A protein surface that mixes acidic side chains with exposed hydrophobic ones poses a chemical problem: a binder must cover the greasy parts without stranding charged groups away from water. The target here, an Hpt domain-containing protein from Desulfobacterales, offered such a surface, mostly on helices. The binder was a 117-residue nanobody.

Target sequence: MKQTITVKSKIKKFIPQFLENTKNDIELLKKSLQAKNYDEIHRNAHSMKGYAKPFGFGYLGELAAQLQQAAKDQAFEDAESLIEELDEYYDNIEIVYS

Starting nanobody: EVQLVESGGGLVQPGGSLRLSCVGSGRNVNFGNMGWYRQAPGQEPEFLARILLTGSTRYADSVKGRFTISRDLAKSTVYLQMDYLKPEDTAVYYCNAYVLSEDRIAWGQGTQVTVSS

Here is the predicted structure of the unmutated complex.
Amino acid sequence: MKQTITVKSKIKKFIPQFLENTKNDIELLKKSLQAKNYDEIHRNAHSMKGYAKPFGFGYLGELAAQLQQAAKDQAFEDAESLIEELDEYYDNIEIVYS
Amino acid sequence: EVQLVESGGGLVQPGGSLRLSCVGSGRNVNFGNMGWYRQAPGQEPEFLARILLTGSTRYADSVKGRFTISRDLAKSTVYLQMDYLKPEDTAVYYCNAYVLSEDRIAWGQGTQVTVSS
């Protein structure tokens, strides 16, 4: 199901790079999970938490915050579920400019 | 602004069951993940359960096997089925949800659950 995100037109020119960076970070998270590299998951989740909300993608930021905690707890299944949610949400966003 | 309201709390005997409901109100309610927490007097808040958009669930070890989170997306409602209740489950129970349309977390006011020994 598509999820509509409204983004301010004044930052439209930054959105392609933001989306590319987000996709790359999600792919890195998948690899880090397979390697059980919780420190890398934690660092990547921390970075995503910081950059998502200013672009209007607060839910990505919320998932990243939860993933940061799952990594701290070394909770493999929780981290796996959260990364899957990030991936699914990313694949289903539609952007509307205001 | 979307509001969350819990209901279904009350007094129950040890070994009994309760079903909590948390209903979202407002226009165009669209939730991300949703969860349940509790807080007993003098204690830190405790995570209990979470359900993701994908439907994946997570439970705290203290309630796994006894509590079940579920939702009805059409009714903007999340539920917590609580079985085999114990006196240590006595607390105020809170729901939360990420409100996608408002880009924020919303919390309910809480509902009291008391398990009398």
């Amino acid at each position: 199901m598509k999820q509509t995100i409204t983004v301010k037109s004044k930052i439209k020119k930054f959105i392609p790079q933001f989306l590319e960076n987000t996709k790359n970070d999600i792919e890195l998270l998948k690899k880090s999970l397979q390697a059980k590299n919780y420190d890398e998951i934690h660092r990547n989740a921390h970075s995503m938490k910081g950059y998502a909300k200013p672009f209007g993608f607060g839910y990505l930021g919320e998932l990243a915050a939860q993933l940061q905690q799952a990594a701290k707890d070394q909770a493999f299944e929780d981290a796996e579920s959260l990364i899957e949610e990030l991936d699914e949400y990313y694949d289903n966003i539609e952007i509307v400019y205001s | 602004e979307v509001q969350l309201v819990e209901s279904g709390g009350g007094l129950v005997q040890p070994g009994g069951s309760l079903r909590l409901s948390c209903v979202g109100s407002g226009r165009n309610v669209n939730f991300g993940n949703m969860g349940w927490y509790r807080q007993a007097p003098g204690q830190e808040p405790e995570f209990l359960a979470r359900i993701l958009l994908t439907g994946s669930t997570r439970y705290a070890d203290s309630v796994k096997g006894r509590f079940t989170i579920s939702r009805d997306l059409a009714k903007s409602t999340v539920y917590l089925q609580m079985d085999y209740l114990k006196p240590e489950d006595t607390a105020v129970y809170y729901c939360n949800a990420y409100v996608l349309s408002e880009d924020r977390i919303a919390w309910g006011q809480g509902t009291q659950v008391t398990v009398s020994s």

Residues are numbered sequentially along each chain, not by an antibody scheme. Every structure and binding outcome described here was computed, not measured.

In the starting model, the binder's CDR1 loop hydrogen-bonded through N30 to target Q3 and through N33 to target Y59 and Q66. In CDR2, R50 and R58 formed salt bridges with target D78, while L52, L53 and T54 gathered around target E85. In CDR3, Y98 and L100 lay against target Y59, and D103 hydrogen-bonded to the backbone of target G58. Each candidate carried one or two binder mutations and was compared with the baseline, the best design up to that point.

It seemed from the prediction that the Y98L candidate bound far less strongly than the baseline. The tyrosine had rested on target G58, Y59 and E62, whereas the leucine variant could not be placed reliably. A branched side chain may have been a poor substitute for a flat ring over this patch.

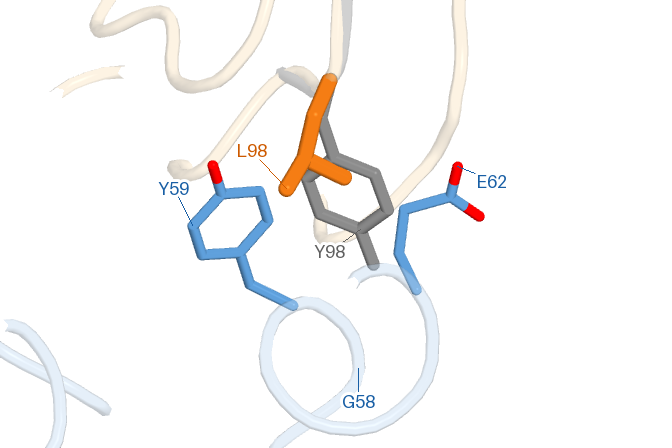
Y98L near target G58, Y59 and E62, with the variant laid onto the earlier pose; in close-ups, old side chains are gray, new ones orange and target residues blue. Dashes in these pictures mark polar contacts in a single prediction; only those that persist from model to model count as bonds in the text.

Once F31L+N33P was made, the predicted grip became much looser, and no dependable binding mode emerged. Binder F31 had made no consistent target contact, but N33 had bonded to target Y59 through a backbone hydrogen bond. Proline lacks an amide hydrogen and constrains the loop, making it a plausible culprit, although losing F31 could also have disturbed CDR1.

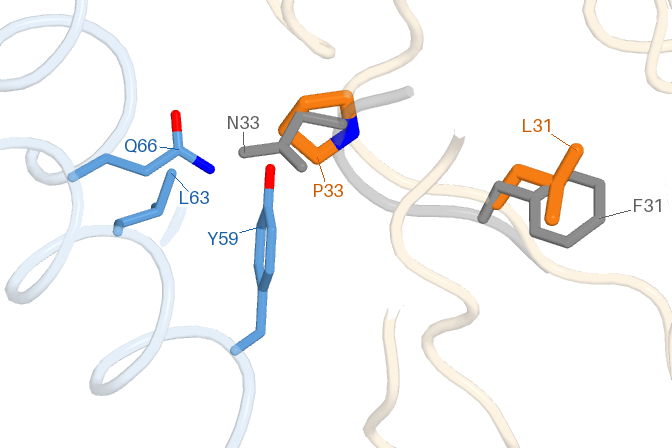
F31L+N33P, shown with target Y59, L63 and Q66.

My read on R50H+L53F was a large loss in predicted affinity. Binder R50 had paired with target D78, and L53 had touched target Y59 and E85; the variant's placement was too uncertain to interpret. Histidine is shorter than arginine and mostly uncharged, so the salt bridge probably suffered, but the two mutations could not be separated.

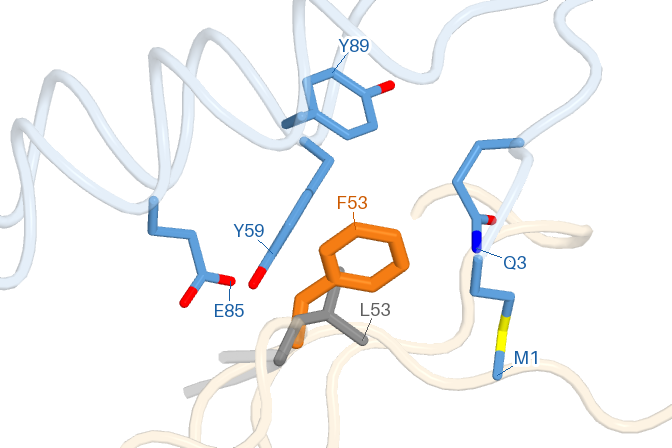
L53F, shown with target M1, Q3, Y59, E85 and Y89.

Predicted engagement of the target intensified with Y98F, which became the baseline. Phenylalanine kept the ring against target G58, Y59 and E62 while dropping the hydroxyl. Elsewhere, binder L53 stopped packing against target E85. These contacts did not explain the gain, though they suggested that the ring was sufficient here.

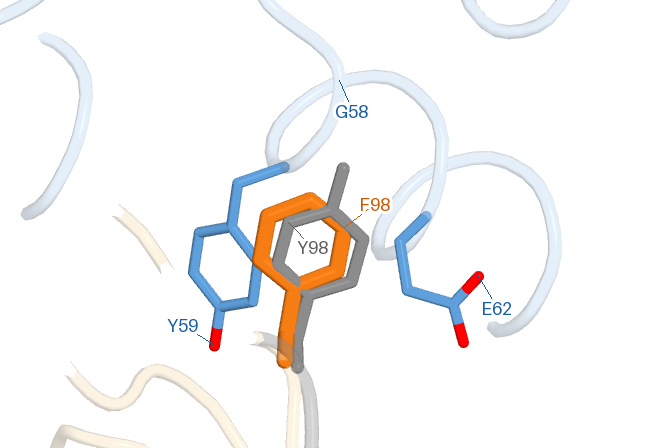
Y98F beside target G58, Y59 and E62.

Next came N33L, which improved modelled binding and was carried forward. Leucine gave up asparagine's hydrogen bond to target Q66 but kept the backbone bond to Y59, and its packing spread from Y59 to E62 and Q66. Even polar side chains have nonpolar stems, and covering those apparently outweighed one hydrogen bond.

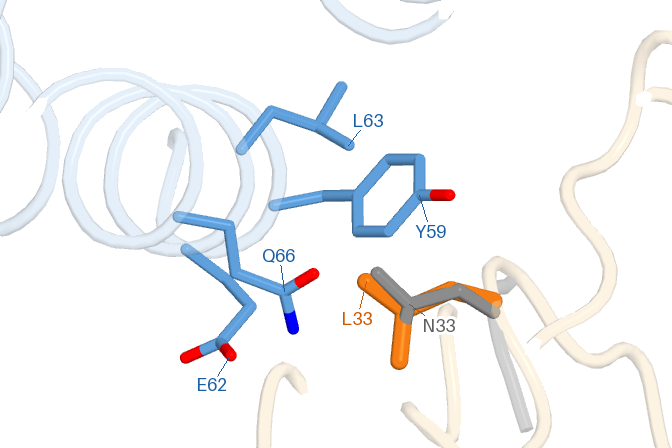
N33L among target Y59, E62, L63 and Q66.

The R50K+L53F candidate appeared to bind less strongly than the baseline in the model. Binder R50 by then also hydrogen-bonded to target Q66 and leaned on L82. Lysine preserved the Q66 bond and the D78 salt bridge but lost the L82 contact. F53 kept the backbone bond to target E85 and reached M1. Either the slimmer cation or the bulkier ring could have been responsible.

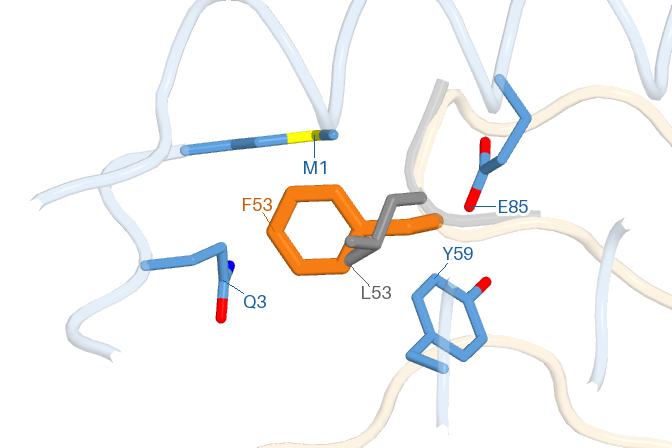
L53F, shown with target M1, Q3, Y59 and E85.

With N30R+I105E in place, the binder was predicted to grip more tightly, and both mutations joined the baseline. R30 hydrogen-bonded to target Q3, as asparagine had. In CDR3, I105 had packed against target E62, and its replacement set one negative charge near another, normally a penalty. The contacts offered no clear reason for the gain, and neither mutation could be credited alone.

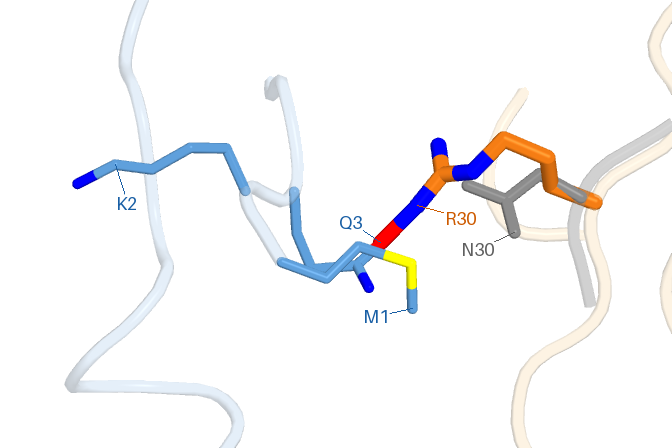
N30R near target M1, K2 and Q3.

For G32A, the computed verdict was a loss in affinity. This CDR1 glycine had only grazed target Y59; alanine brushed E62 and Q66 instead, and the binder sat differently on the target. Glycine allows backbone shapes and close approaches that a methyl group can obstruct, which may explain the shift.

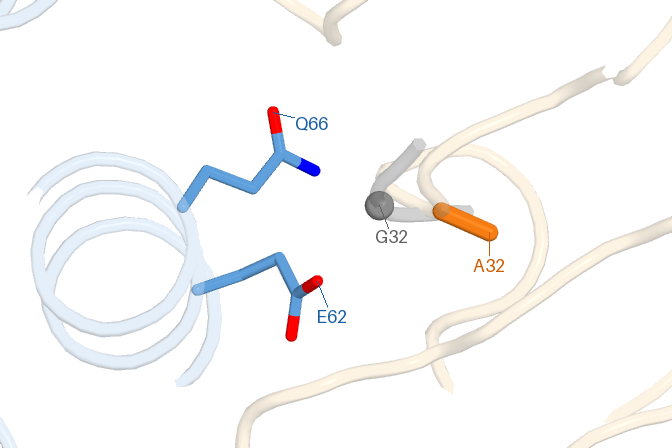
G32A near target E62 and Q66, with the old binder laid onto the new pose.

Modelled engagement waned with R30K+L52V. Lysine lost arginine's hydrogen bond to target Q3 and made only glancing contact with K2. Binder L52 had spanned target S81, L82 and E85, but the shorter valine reached only E85. Both mutations removed contacts, so either might have contributed.

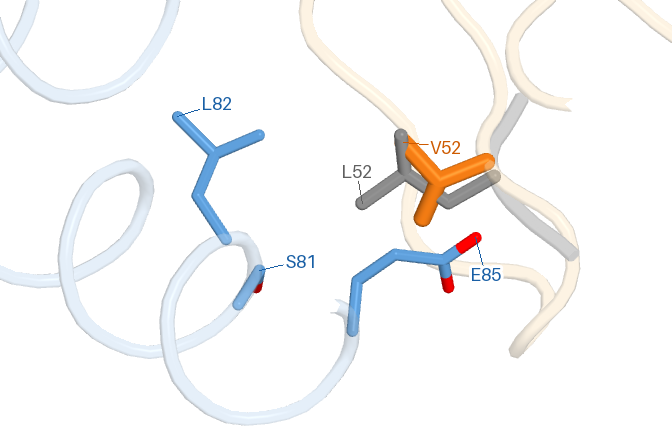
L52V beside target S81, L82 and E85.

Consider R50L+F98Y, which sharply worsened predicted binding. L50 merely rested against target Q66, forfeiting arginine's hydrogen bond to it and the salt bridge to D78. Y98 retained the ring contacts and added a hydrogen bond to the backbone of target Y59, while binder D103 lost its own bond to that backbone. The missing charge partner for D78 was the likelier cause.

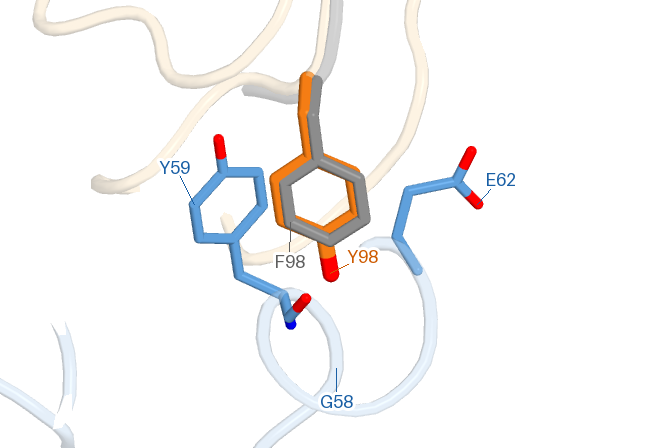
F98Y, from R50L+F98Y, with target G58, Y59 and E62.

F98Y alone seemed, by prediction, to bind about as strongly as the baseline, so F98 stayed. The ring again covered target G58, Y59 and E62, and the added bond to the Y59 backbone brought no evident benefit. This pointed to R50L as the main liability in the preceding pair. It also showed that phenylalanine's earlier advantage did not hold in every background.

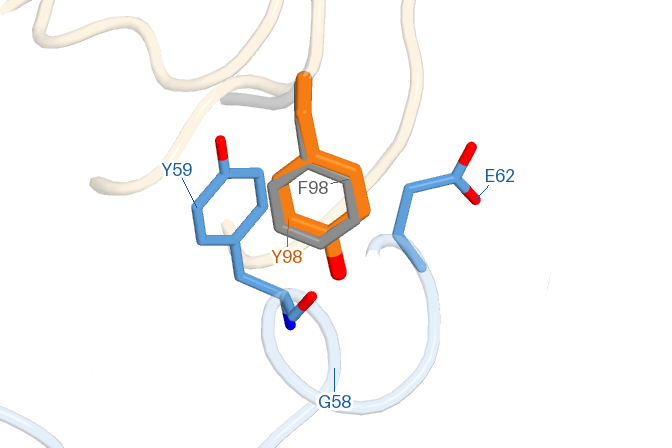
F98Y alone, with target G58, Y59 and E62.

Once L52Y was introduced, the expected grip loosened greatly. Tyrosine touched the same target residues as leucine, S81, L82 and E85, but binder R50 lost its salt bridge to D78. The larger ring may have crowded that pairing: a mutation can keep its own contacts and still cost a neighbor's.

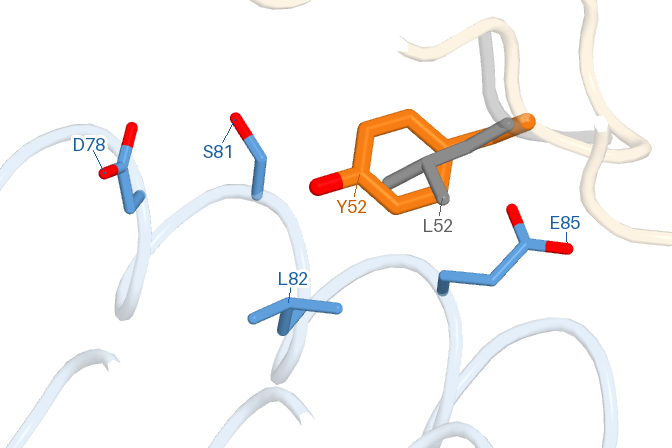
L52Y beside target D78, S81, L82 and E85.

I read D103W as a large drop in computed affinity. The aspartate had hydrogen-bonded to the backbone of target G58 and Y59, whereas tryptophan only lay against G56. Exposed backbone amides at the start of a helix suit a small, negatively charged acceptor, a role that an indole ring cannot fill.

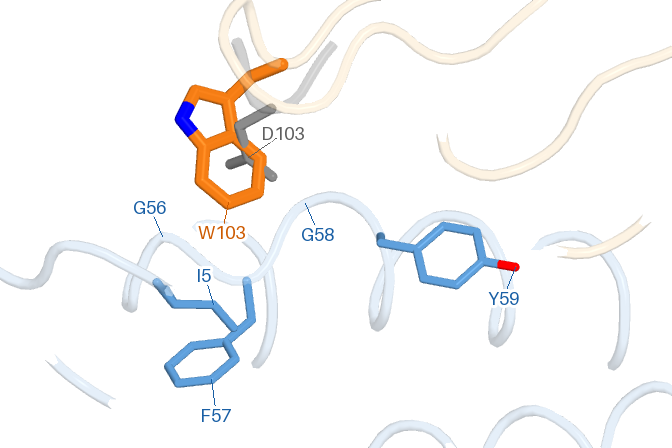
D103W near target I5, G56, F57, G58 and Y59.

Engagement by the L52N+L53H candidate fell steeply in the prediction. N52 hydrogen-bonded to target E85 but abandoned S81 and L82, and H53 bonded to E85 and E88. Binder T54 lost both its hydrogen bonds and its packing with E85. New contacts, from binder L33 to target L63, L100 to Q3 and D103 to G58, did not compensate. The new polar bonds apparently came at the expense of a better-fitting CDR2 arrangement.

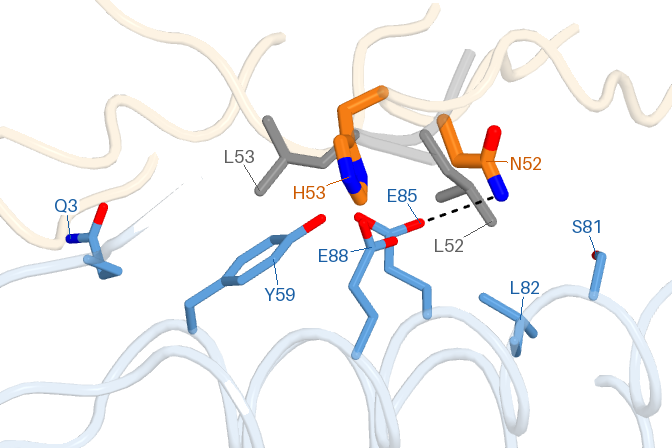
L52N+L53H among target Q3, Y59, S81, L82, E85 and E88.

Then came F98V, which made modelled binding much worse. Valine reached only target Y59, leaving G58 and E62 uncovered, and binder D103 lost its bond to the Y59 backbone. Together with the leucine result, this suggested that position 98 needed an aromatic ring's breadth, and that hydrophobicity alone was not enough.

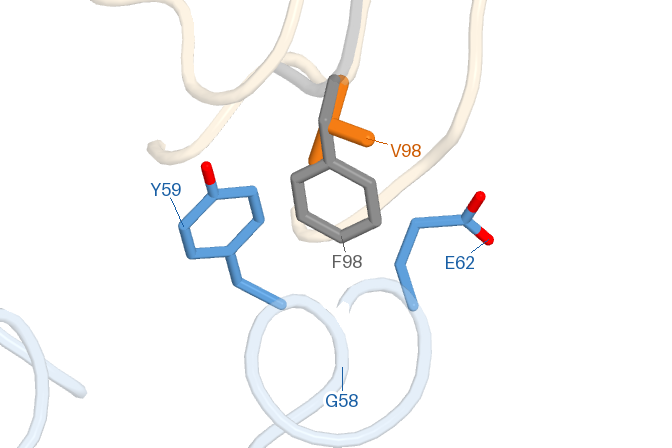
F98V beside target G58, Y59 and E62.

The T54H candidate appeared to match the baseline in predicted strength and was not adopted. Histidine retained both kinds of hydrogen bond to target E85, backbone and side chain, while its packing moved from E85 and E88 to S81, E84 and E85. The position seemed tolerant of a new shape that preserved those bonds.

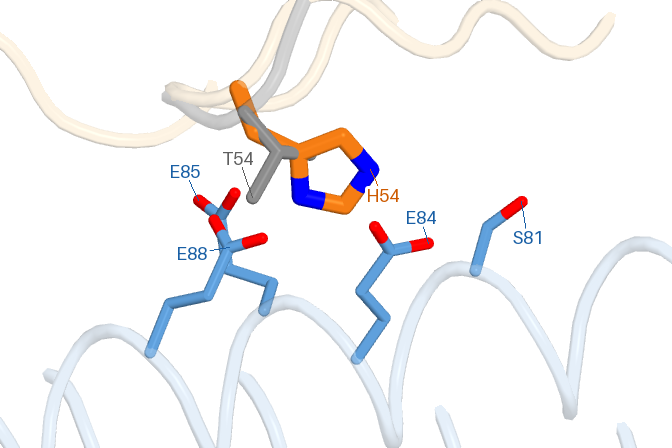
T54H beside target S81, E84, E85 and E88.

After R30Y+L33G, the predicted grip was far looser, and the binder found no reliable position. Binder R30 had bonded to target Q3, and L33 had covered Y59 and Q66. Glycine removed that covering side chain and probably made CDR1 floppier, though tyrosine at 30 may have shared the blame.

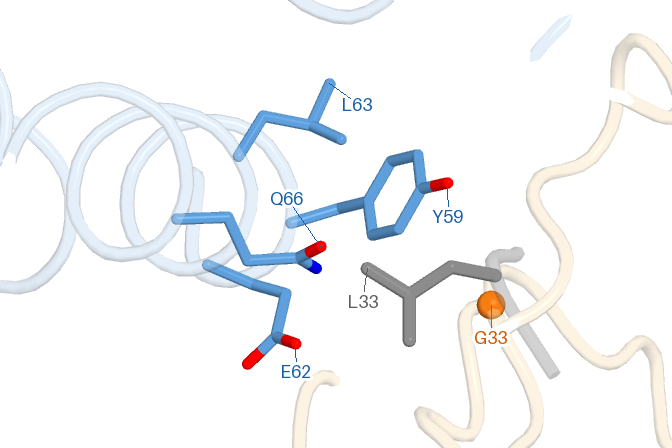
L33G near target Y59, E62, L63 and Q66.

The best design overall carried N30R+N33L+Y98F+I105E. It was predicted to bind far better than the starting nanobody, with a confidently modelled interface.

Final nanobody: EVQLVESGGGLVQPGGSLRLSCVGSGRNVRFGLMGWYRQAPGQEPEFLARILLTGSTRYADSVKGRFTISRDLAKSTVYLQMDYLKPEDTAVYYCNAFVLSEDREAWGQGTQVTVSS

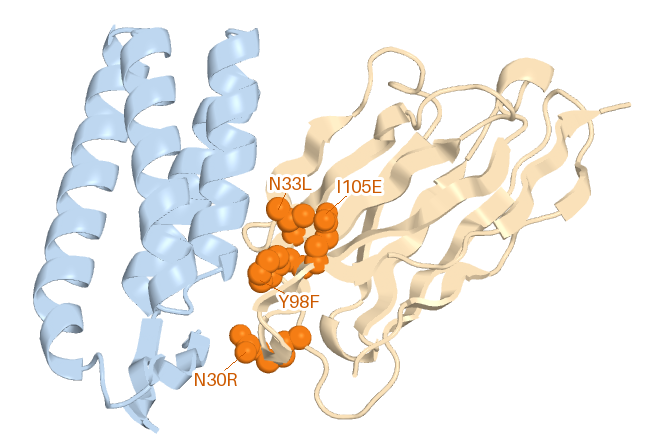
The whole final complex, with the target pale blue, the binder pale orange and side chains that differ from the start as orange spheres.

Around target G58, Y59, E62 and Q66, the predictions favored an aromatic ring at binder position 98, leucine at 33 and a small acceptor, D103, facing the target backbone, with L100 also resting on Y59. Around target D78, S81, L82 and E85, they favored arginine at 50, accompanied by the unvaried R58, a medium-sized hydrophobic residue at 52 and a hydrogen-bond donor at 54. R30, reaching target Q3, and E105 were favored only as a pair.

The predictions disfavored aliphatic replacements at 98, bulky rings at 52 or 103, alanine in place of G32 and loss of the positive charge at 50. Less certainly, since the mutations came in pairs, they argued against proline or glycine at 33 and polar replacements for the leucines at 52 and 53. Overall, the models rewarded close coverage of Y59 and L82 that left the bonds to D78, E85 and the target backbone intact.